# Fitting a nanobody to a Chryseobacterium protein

A tryptophan, the only one in the chain, marks a strand at this binding site. Our target is a nuclear transport factor 2 family protein from Chryseobacterium, and our binder is a nanobody. Every structure and binding effect here is computed, not measured.

Target sequence: MKNADTIMIKSVFADNAILQTITKSDVVKTEKLQNFLSSFSKLSKNDADEKIKFEAINIDGNLASVFTPYEFYYKGKFSHCGANSFQLVKQNNVWKIQYLIDTRRTNCNK

Starting nanobody: EVQLVESGGGLVQPGGSLRLSCAASGFTVREYLMSWVRQAPGKGLEWVSYILQIPDMINYADSVKGRFTISRDNSKNTLYLQMNSLRAEDTASYYCARLSLLFPNSRVWGQGTLVTVSS

The predicted pose of the binder on its target:
């Protein structure tokens, strides 16, 4: 179970991809890709729902910048929101995530 | 409620083709990373393909590259897997999945559809 998800998710990321989160204390936490990948597991159906919006997409050749506000719901109830900032690269005709940083907060405009 | 329902599996001869469908409800497939995975008898899960439209991020496992094509129909909110040049080793239960890259426990799976490739 975990192996298939891990292989797929790893293929979405560039080999040296950087994953970060800006915490409530304005501290940036860096997460190792392998730790992120190992957190994938079998999940209960419909426990979590992430709703995203593609607010900005800019593409220049093999570079893309994508900004996605999101809302996260757990068991049908709102949990938190934020935004994802992606830097994507195209390698061998496949887009991959080179850099991802996100915010997470509970004070959202609902 | 979020649901994924796979269909289109069956018995097919080597060299044949099948088209799998995954009907989604409760969310818009265009806005998520969607994937096909499969499980052969007595084996673990194997990733087959994924699609995310913005930008058009599509990739395949090496074992199916050139033979399988992932696609979607946004008007029907449905994900597809076109499987051509089928081989005995493609025999498996095929599942579609909605995945989140940021929240590992945010995954939705279908019930699967069985594909059997034999003479």
């Amino acid at each position: 179970m975990k192996n298939a998800d891990t292989i797929m998710i790893k293929s979405v990321f560039a080999d040296n991809a950087i994953l970060q989160t800006i915490t409530k204390s304005d501290v940036v936490k860096t997460e190792k890709l392998q730790n992120f990948l190992s957190s994938f597991s079998k999940l209960s159906k419909n426990d979590a729902d992430e709703k995203i919006k593609f607010e900005a997409i800019n593409i220049d050749g093999n570079l893309a910048s994508v900004f996605t506000p999101y809302e996260f719901y757990y068991k049908g109830k709102f949990s938190h929101c934020g935004a994802n900032s992606f830097q994507l690269v195209k390698q061998n005709n496949v887009w991959k995530i080179q850099y991802l940083i996100d915010t997470r907060r509970t004070n959202c405009n609902k | 409620e979020v649901q994924l329902v796979e269909s289109g599996g069956g018995l097919v001869q080597p060299g044949g083709s099948l088209r799998l469908s995954c009907a989604a409800s409760g969310f818009t497939v265009r806005e998520y990373l969607m994937s096909w995975v499969r499980q052969a008898p007595g084996k673990g899960l194997e990733w087959v393909s994924y699609i995310l439209q913005i930008p058009d991020m599509i990739n395949y496992a090496d074992s199916v590259k050139g033979r399988f094509t992932i696609s979607r129909d946004n008007s029907k909110n449905t994900l597809y897997l076109q499987m051509n040049s089928l081989r005995a080793e493609d025999t498996a239960s095929y599942y579609c999945a909605r995945l989140s890259l940021l929240f590992p426990n945010s995954r939705v799976w279908g019930q699967g559809t069985l594909v059997t490739v034999s003479s």

Numbering runs sequentially along each chain, without an antibody scheme. Each design makes swaps in the current lead, initially the starting nanobody, and is compared with it.

## Design 1

Give me a call on p.Phe103His: keep, cut, or indifferent? Keep; predicted binding improves, making this the current lead. The CDR3 phenylalanine rests against target Glu50, Tyr70, Phe72 and His80. Histidine retains the Tyr70 and Phe72 packing and hydrogen-bonds to Glu50 and His80, so a polar ring plausibly suits this partly polar pocket.

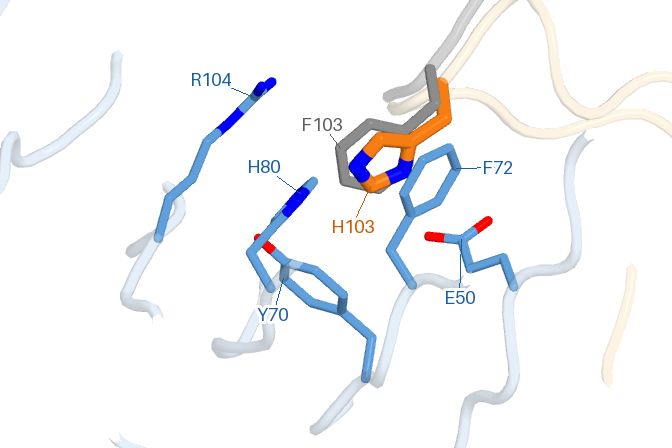
Binder p.Phe103His, old side chain gray and new orange, with target Glu50, Tyr70, Phe72 and His80 in blue. Here and below, any dashes link polar atoms that lie close in one sampled model; the discussion ignores those that don't recur across predictions.

## Design 2

Is p.Glu31Phe/p.Gln53Phe/p.Ile54Leu/p.Leu101Ile an upgrade? Yes, a predicted upgrade, and all four carry forward. Binder Phe31 settles against target Phe54. In CDR2, Phe53 reaches target Phe54, Val66, Phe86 and Leu88, where glutamine has no lasting contact, and Leu54 shifts toward target Ala64, Leu88 and Trp95. Binder Ile101 trades target Ile9 and Val12 for Phe13 and Ile97. Covering more hydrophobic surface probably helps, though no single swap can claim the credit.

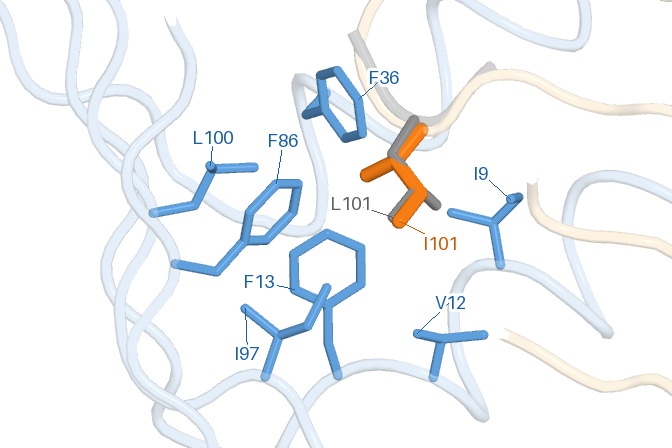
Binder p.Leu101Ile with target Ile9, Val12, Phe13 and Ile97.

## Design 3

Consider p.Tyr32His/p.Tyr50Ile/p.Arg98Thr/p.Arg107Gly. Does it raise, lower, or preserve binding? It lowers predicted binding sharply, and the complex cannot be modelled reliably. In the current lead, binder Arg98 and Arg107 form salt bridges with target Asp49 and Asp5, while the tyrosines hydrogen-bond to the target backbone. Removing so many anchors together may be too much.

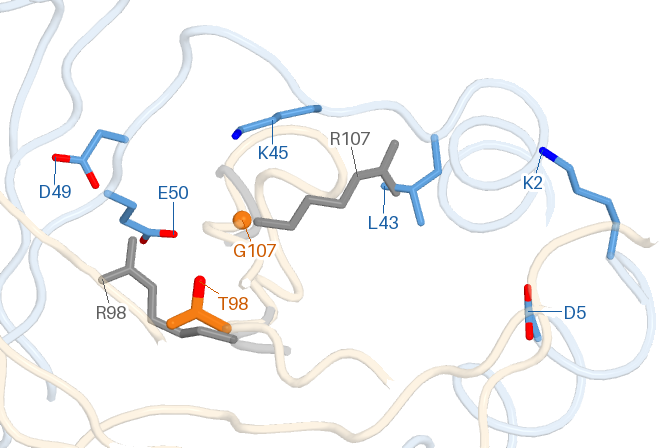
Binder p.Arg98Thr/p.Arg107Gly with target Asp5 and Asp49.

## Design 4

After p.Phe31Lys/p.Phe53Pro/p.Asn105Glu/p.Ser106Ala, does the binder hold the target more or less avidly? Less avidly, the prediction suggests. Binder Lys31 only grazes the target, Glu105 loses a backbone hydrogen bond to target Ala48, and Ala106 stays against that alanine. Pro53 keeps just target Phe54 of the ring's four partners, a plausible cost.

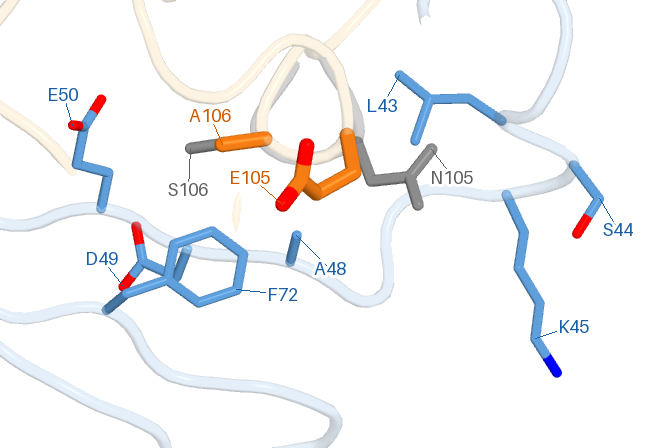
Binder p.Asn105Glu/p.Ser106Ala with target Leu43, Ala48 and Phe72.

## Design 5

Is p.His103Tyr likely to strengthen binding? No, it is predicted to be neutral, so histidine stays. Tyrosine keeps the hydrogen bond to target His80 but gives up the one to Glu50. Either polar ring seems acceptable here.

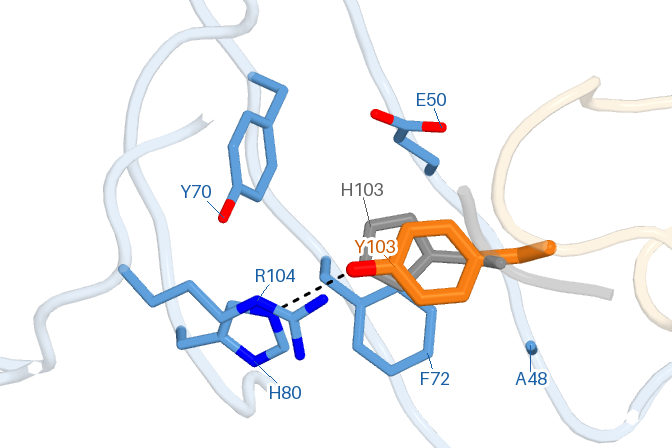
Binder p.His103Tyr with target Glu50, Phe72 and His80.

## Design 6

What verdict describes the binding consequence of p.Met57Lys? Decline, and a steep one in the prediction, with no trustworthy placement of the binder. This CDR2 methionine lies against target Leu88 and Trp95. Lysine is similarly long, but its charge presumably fits that greasy patch poorly.

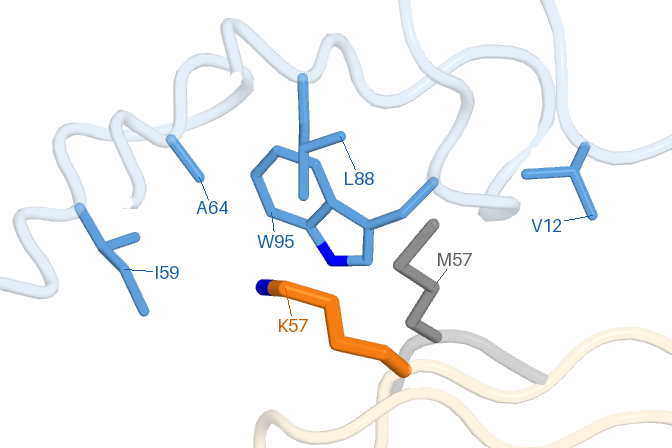
Binder p.Met57Lys with target Leu88 and Trp95.

## Design 7

Your call on p.Phe31Leu/p.Arg98Lys/p.Ser100Arg/p.Ile101Arg: keep, cut, or indifferent? Cut; predicted binding worsens. Binder Leu31 still touches target Phe54, and Lys98 preserves the bridge to target Asp49. Binder Arg101 abandons target Phe13 and Ile97 to pair with Glu50, which loses its hydrogen bonds from binder positions 100 and 103. The new salt bridge apparently cannot repay those losses.

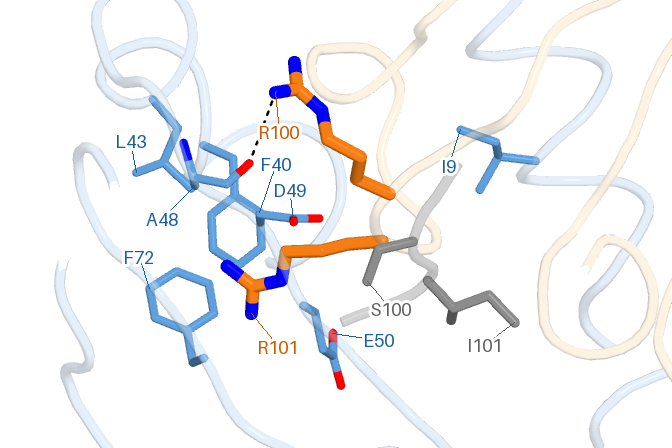
Binder p.Ser100Arg/p.Ile101Arg with target Ala48, Asp49, Glu50 and Phe72.

## Design 8

Is p.Arg30Gly/p.Ile101Leu/p.Asn105Gly an upgrade? No, a predicted sidegrade, so the current lead stands. Binder Gly30 nearly leaves target Phe54, Leu101 moves to target Ile9, and Gly105 bonds through its backbone to target Ser44 instead of Ala48. Position 101 keeps a hydrophobic partner, which may explain the tolerance.

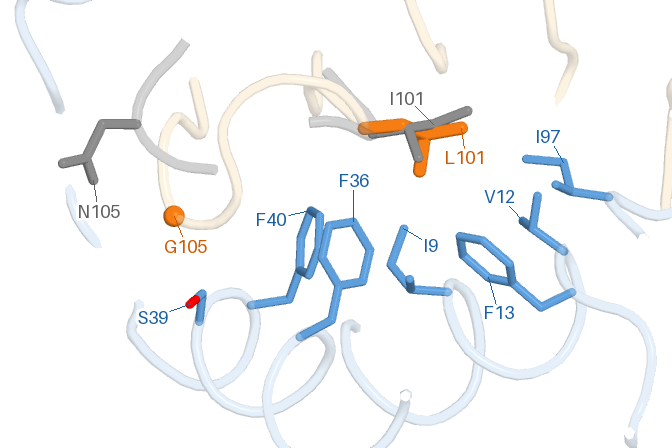
Binder p.Ile101Leu/p.Asn105Gly with target Ile9, Phe13 and Ile97.

## Design 9

Take p.Phe31Lys alone. Does it raise, lower, or preserve binding? It roughly preserves predicted binding, and is not adopted. Lysine lies against target Phe54 as the ring does, so this CDR1 contact seems not to require an aromatic.

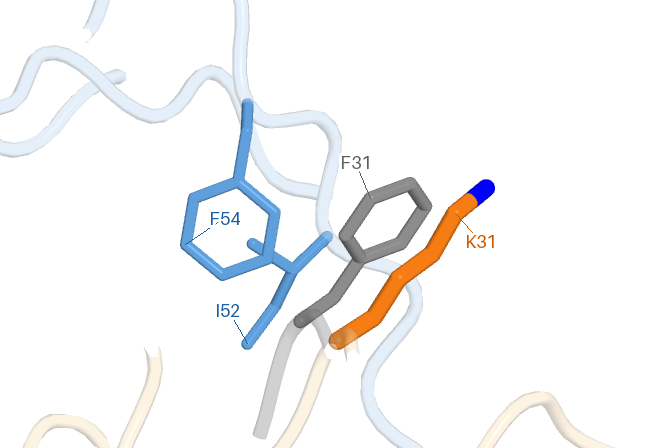
Binder p.Phe31Lys with target Ile52 and Phe54.

## Design 10

After p.Asn105Glu, is binding more or less avid? Apparently neither; predicted binding looks unchanged, and asparagine stays. Glutamate exchanges contact with target Leu43 and a backbone bond to Ala48 for packing against Ala48 and Phe72. With two of design 4's swaps neutral on their own, suspicion there falls on p.Phe53Pro, p.Ser106Ala or the combination.

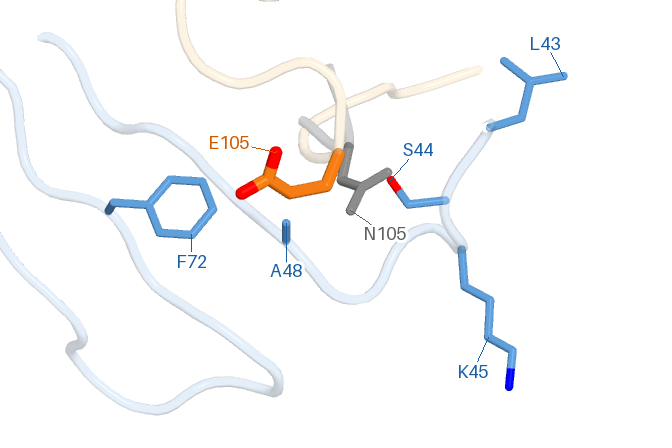
Binder p.Asn105Glu with target Leu43, Ala48 and Phe72.

## Design 11

Is p.Tyr50Trp/p.Leu52Ile/p.Phe53Val/p.Asp56Leu likely to strengthen binding? No, it is predicted to weaken it greatly, leaving no dependable model of the complex. The swaps disturb binder Tyr50 on target Met8 and Val12, shrink Phe53 in its hydrophobic seat, and remove Asp56's salt bridge to target Lys90. Any of these could contribute; binder Leu52 has little contact to lose.

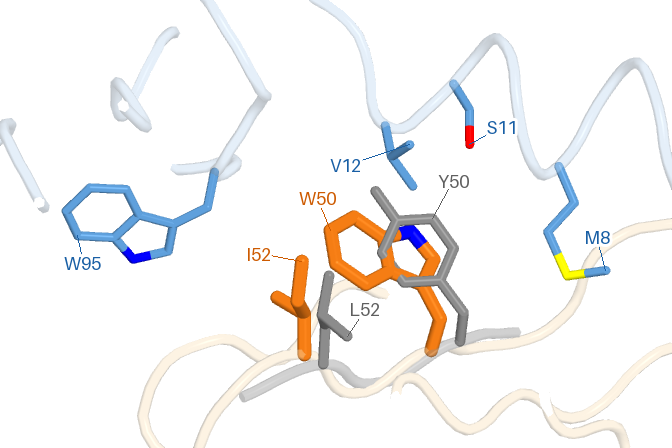
Binder p.Tyr50Trp/p.Leu52Ile with target Met8, Ser11 and Val12.

## Design 12

What does p.Leu52Phe/p.Leu99His/p.His103Tyr do for binding? Improvement, predicted to be large, and this becomes the current lead. Binder Phe52 only brushes target Val12, and His99 sits on target Met8, both like the leucines before them. Binder Tyr103 hydrogen-bonds to target Tyr70 and His80, where histidine bonds to Glu50 and His80, and binder Pro55 gains a backbone bond to target Trp95. Since p.His103Tyr alone is neutral, the other swaps or the combination must matter, but the contacts do not show how.

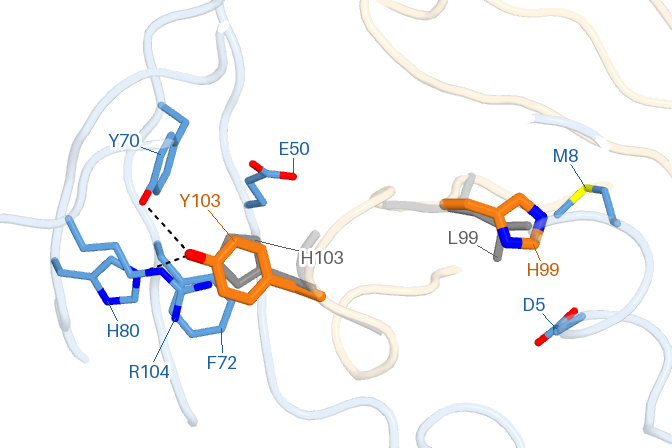
Binder p.Leu99His/p.His103Tyr with target Met8, Glu50, Tyr70 and His80.

## Design 13

Keep, cut, or indifferent on p.Leu54Phe? Cut; modelled binding worsens. The ring retains leucine's target partners, Ile57, Ile59, Ala64, Leu88 and Trp95, and adds Val66. However, neighboring binder Pro55 loses target Ile59 and its bond to Trp95, suggesting that extra bulk displaces the loop.

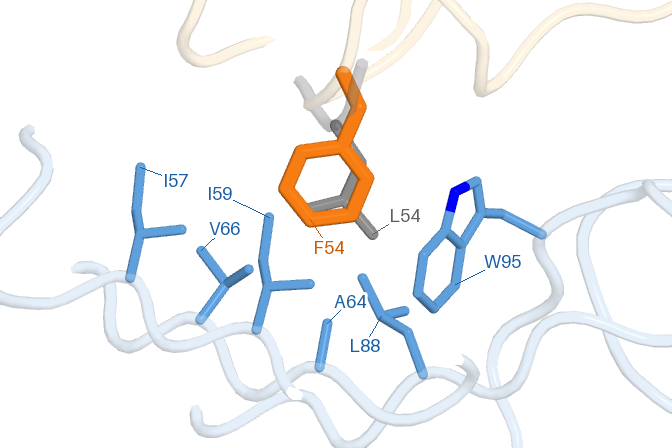
Binder p.Leu54Phe with target Ile57, Ile59, Val66 and Trp95.

## Design 14

Is p.Leu54Gln/p.His99Tyr/p.Ser100Gln an upgrade? No, a predicted downgrade. Binder Tyr99 and Gln100 find hydrogen bonds to target Asp5 and the target backbone, respectively. Binder Gln54, though, keeps only target Ile57 of leucine's partners. A polar amide in that hydrophobic hollow is a plausible cause, though untested alone.

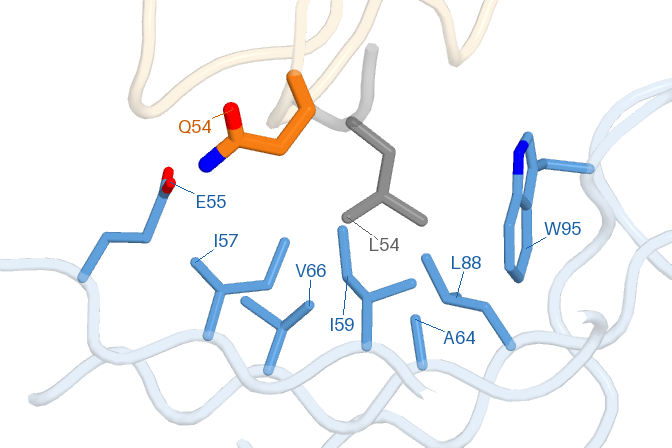
Binder p.Leu54Gln with target Ile57, Ile59, Leu88 and Trp95.

## Design 15

Consider p.Ser106Tyr. Does it raise, lower, or preserve binding? It lowers it, by prediction. Serine hydrogen-bonds to the backbone of target Glu50. Tyrosine forfeits that bond to lie against target Leu43, Ala48 and Phe72, while binder Asn105 loses a backbone bond to target Asp47. This stretch of CDR3 probably needs a close fit.

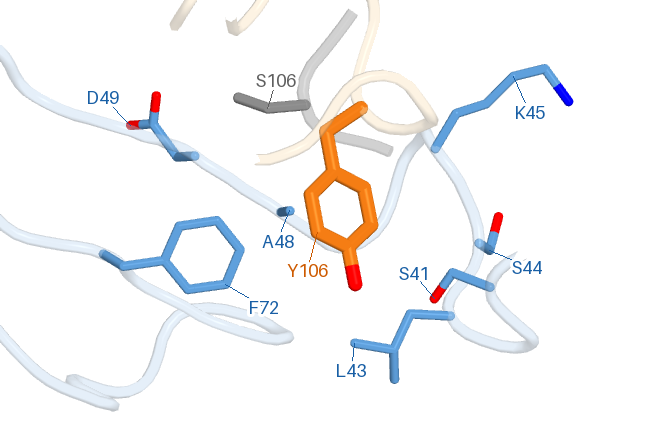
Binder p.Ser106Tyr with target Leu43, Ala48, Asp49 and Phe72.

## Design 16

After p.Met57Leu, does the binder hold on more or less avidly? Far less avidly, the prediction suggests. Leucine keeps target Trp95 but misses Leu88, and binder Pro55 loses its grip on target Ile59 and Trp95. Taken with design 6, this points to a need for methionine's flexible reach as well as its greasiness.

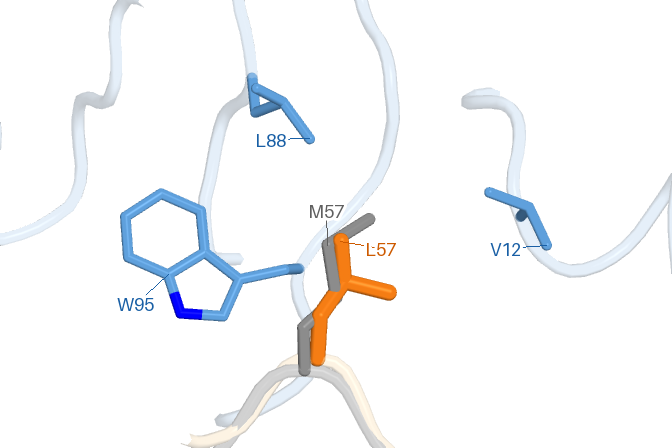
Binder p.Met57Leu with target Leu88 and Trp95.

## Design 17

Is p.Ile101Thr likely to strengthen binding? No, it is predicted to weaken it severely. Threonine makes a backbone hydrogen bond with target Glu50 but loses isoleucine's packing against Phe13 and Ile97. Being smaller and more polar, it presumably leaves that hydrophobic space poorly filled.

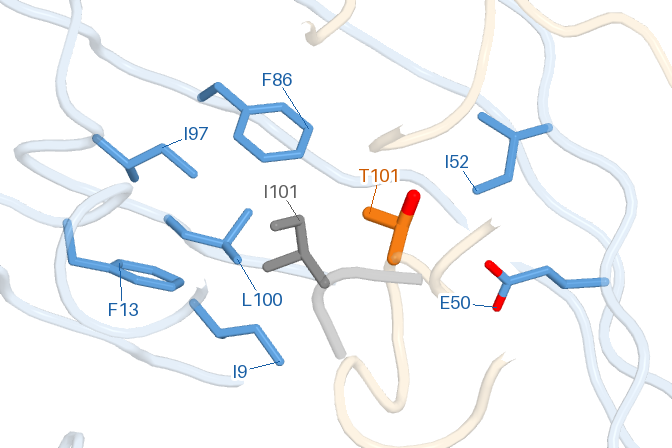
Binder p.Ile101Thr with target Phe13, Glu50 and Ile97.

## Design 18

What verdict sums up binding for p.Tyr50Phe/p.Asp56Ala/p.His99Thr? Decline, predicted to be large. Binder Phe50 still covers target Met8 and Val12, Thr99 still meets Met8, and Ala56, like the aspartate, only skims target Trp95. Binder Leu54 and Pro55 lose some packing, but the contacts hardly explain so large a drop.

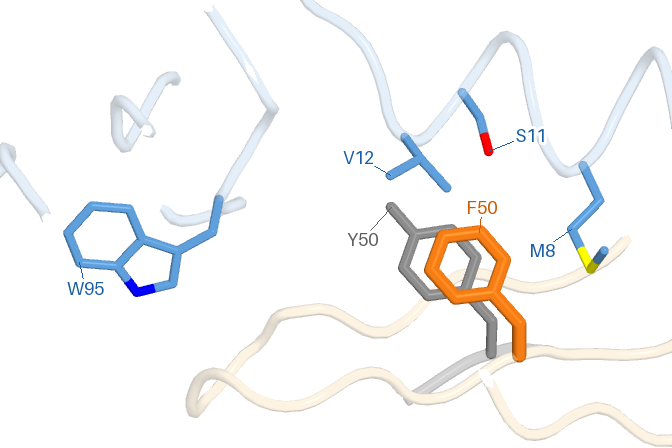
Binder p.Tyr50Phe with target Met8, Ser11 and Val12.

## What this target wants

Design 12 is the best overall, carrying forward the gains of designs 1 and 2. It is predicted to bind far better than the start, with a confidently modelled interface.

Final nanobody: EVQLVESGGGLVQPGGSLRLSCAASGFTVRFYLMSWVRQAPGKGLEWVSYIFFLPDMINYADSVKGRFTISRDNSKNTLYLQMNSLRAEDTASYYCARHSILYPNSRVWGQGTLVTVSS

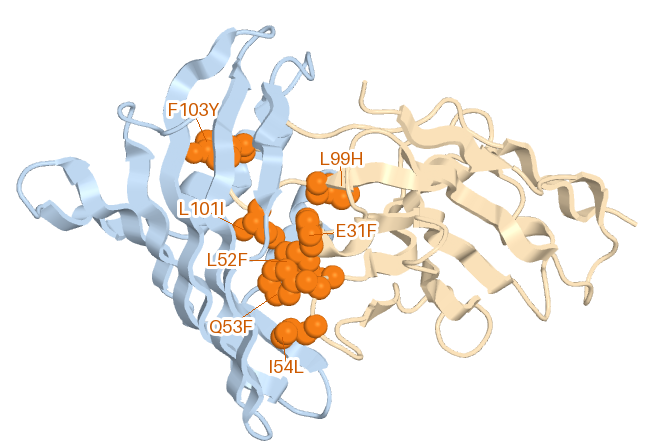
The final complex, target pale blue and binder pale orange, with side chains changed from the start as orange spheres.

The predictions favor hydrophobic side chains of the proper size. In CDR2, that means binder Phe53, Leu54 and especially Met57 over the target strands around Leu88 and Trp95. In CDR3, it means isoleucine or leucine at 101, and a polar ring at 103 beside target Tyr70 and His80.

The favored design also keeps binder Arg98 and Arg107 opposite target Asp49 and Asp5, Ser100 and Ser106 bonded to target Glu50, and Tyr50 and His99 on target Met8, though most of these are never tested singly. Binder positions 31 and 105 appear forgiving.

The predictions disfavor lysine or leucine at binder position 57, extra bulk at 54 or 106, polar side chains at 101, and stripping several anchors at once.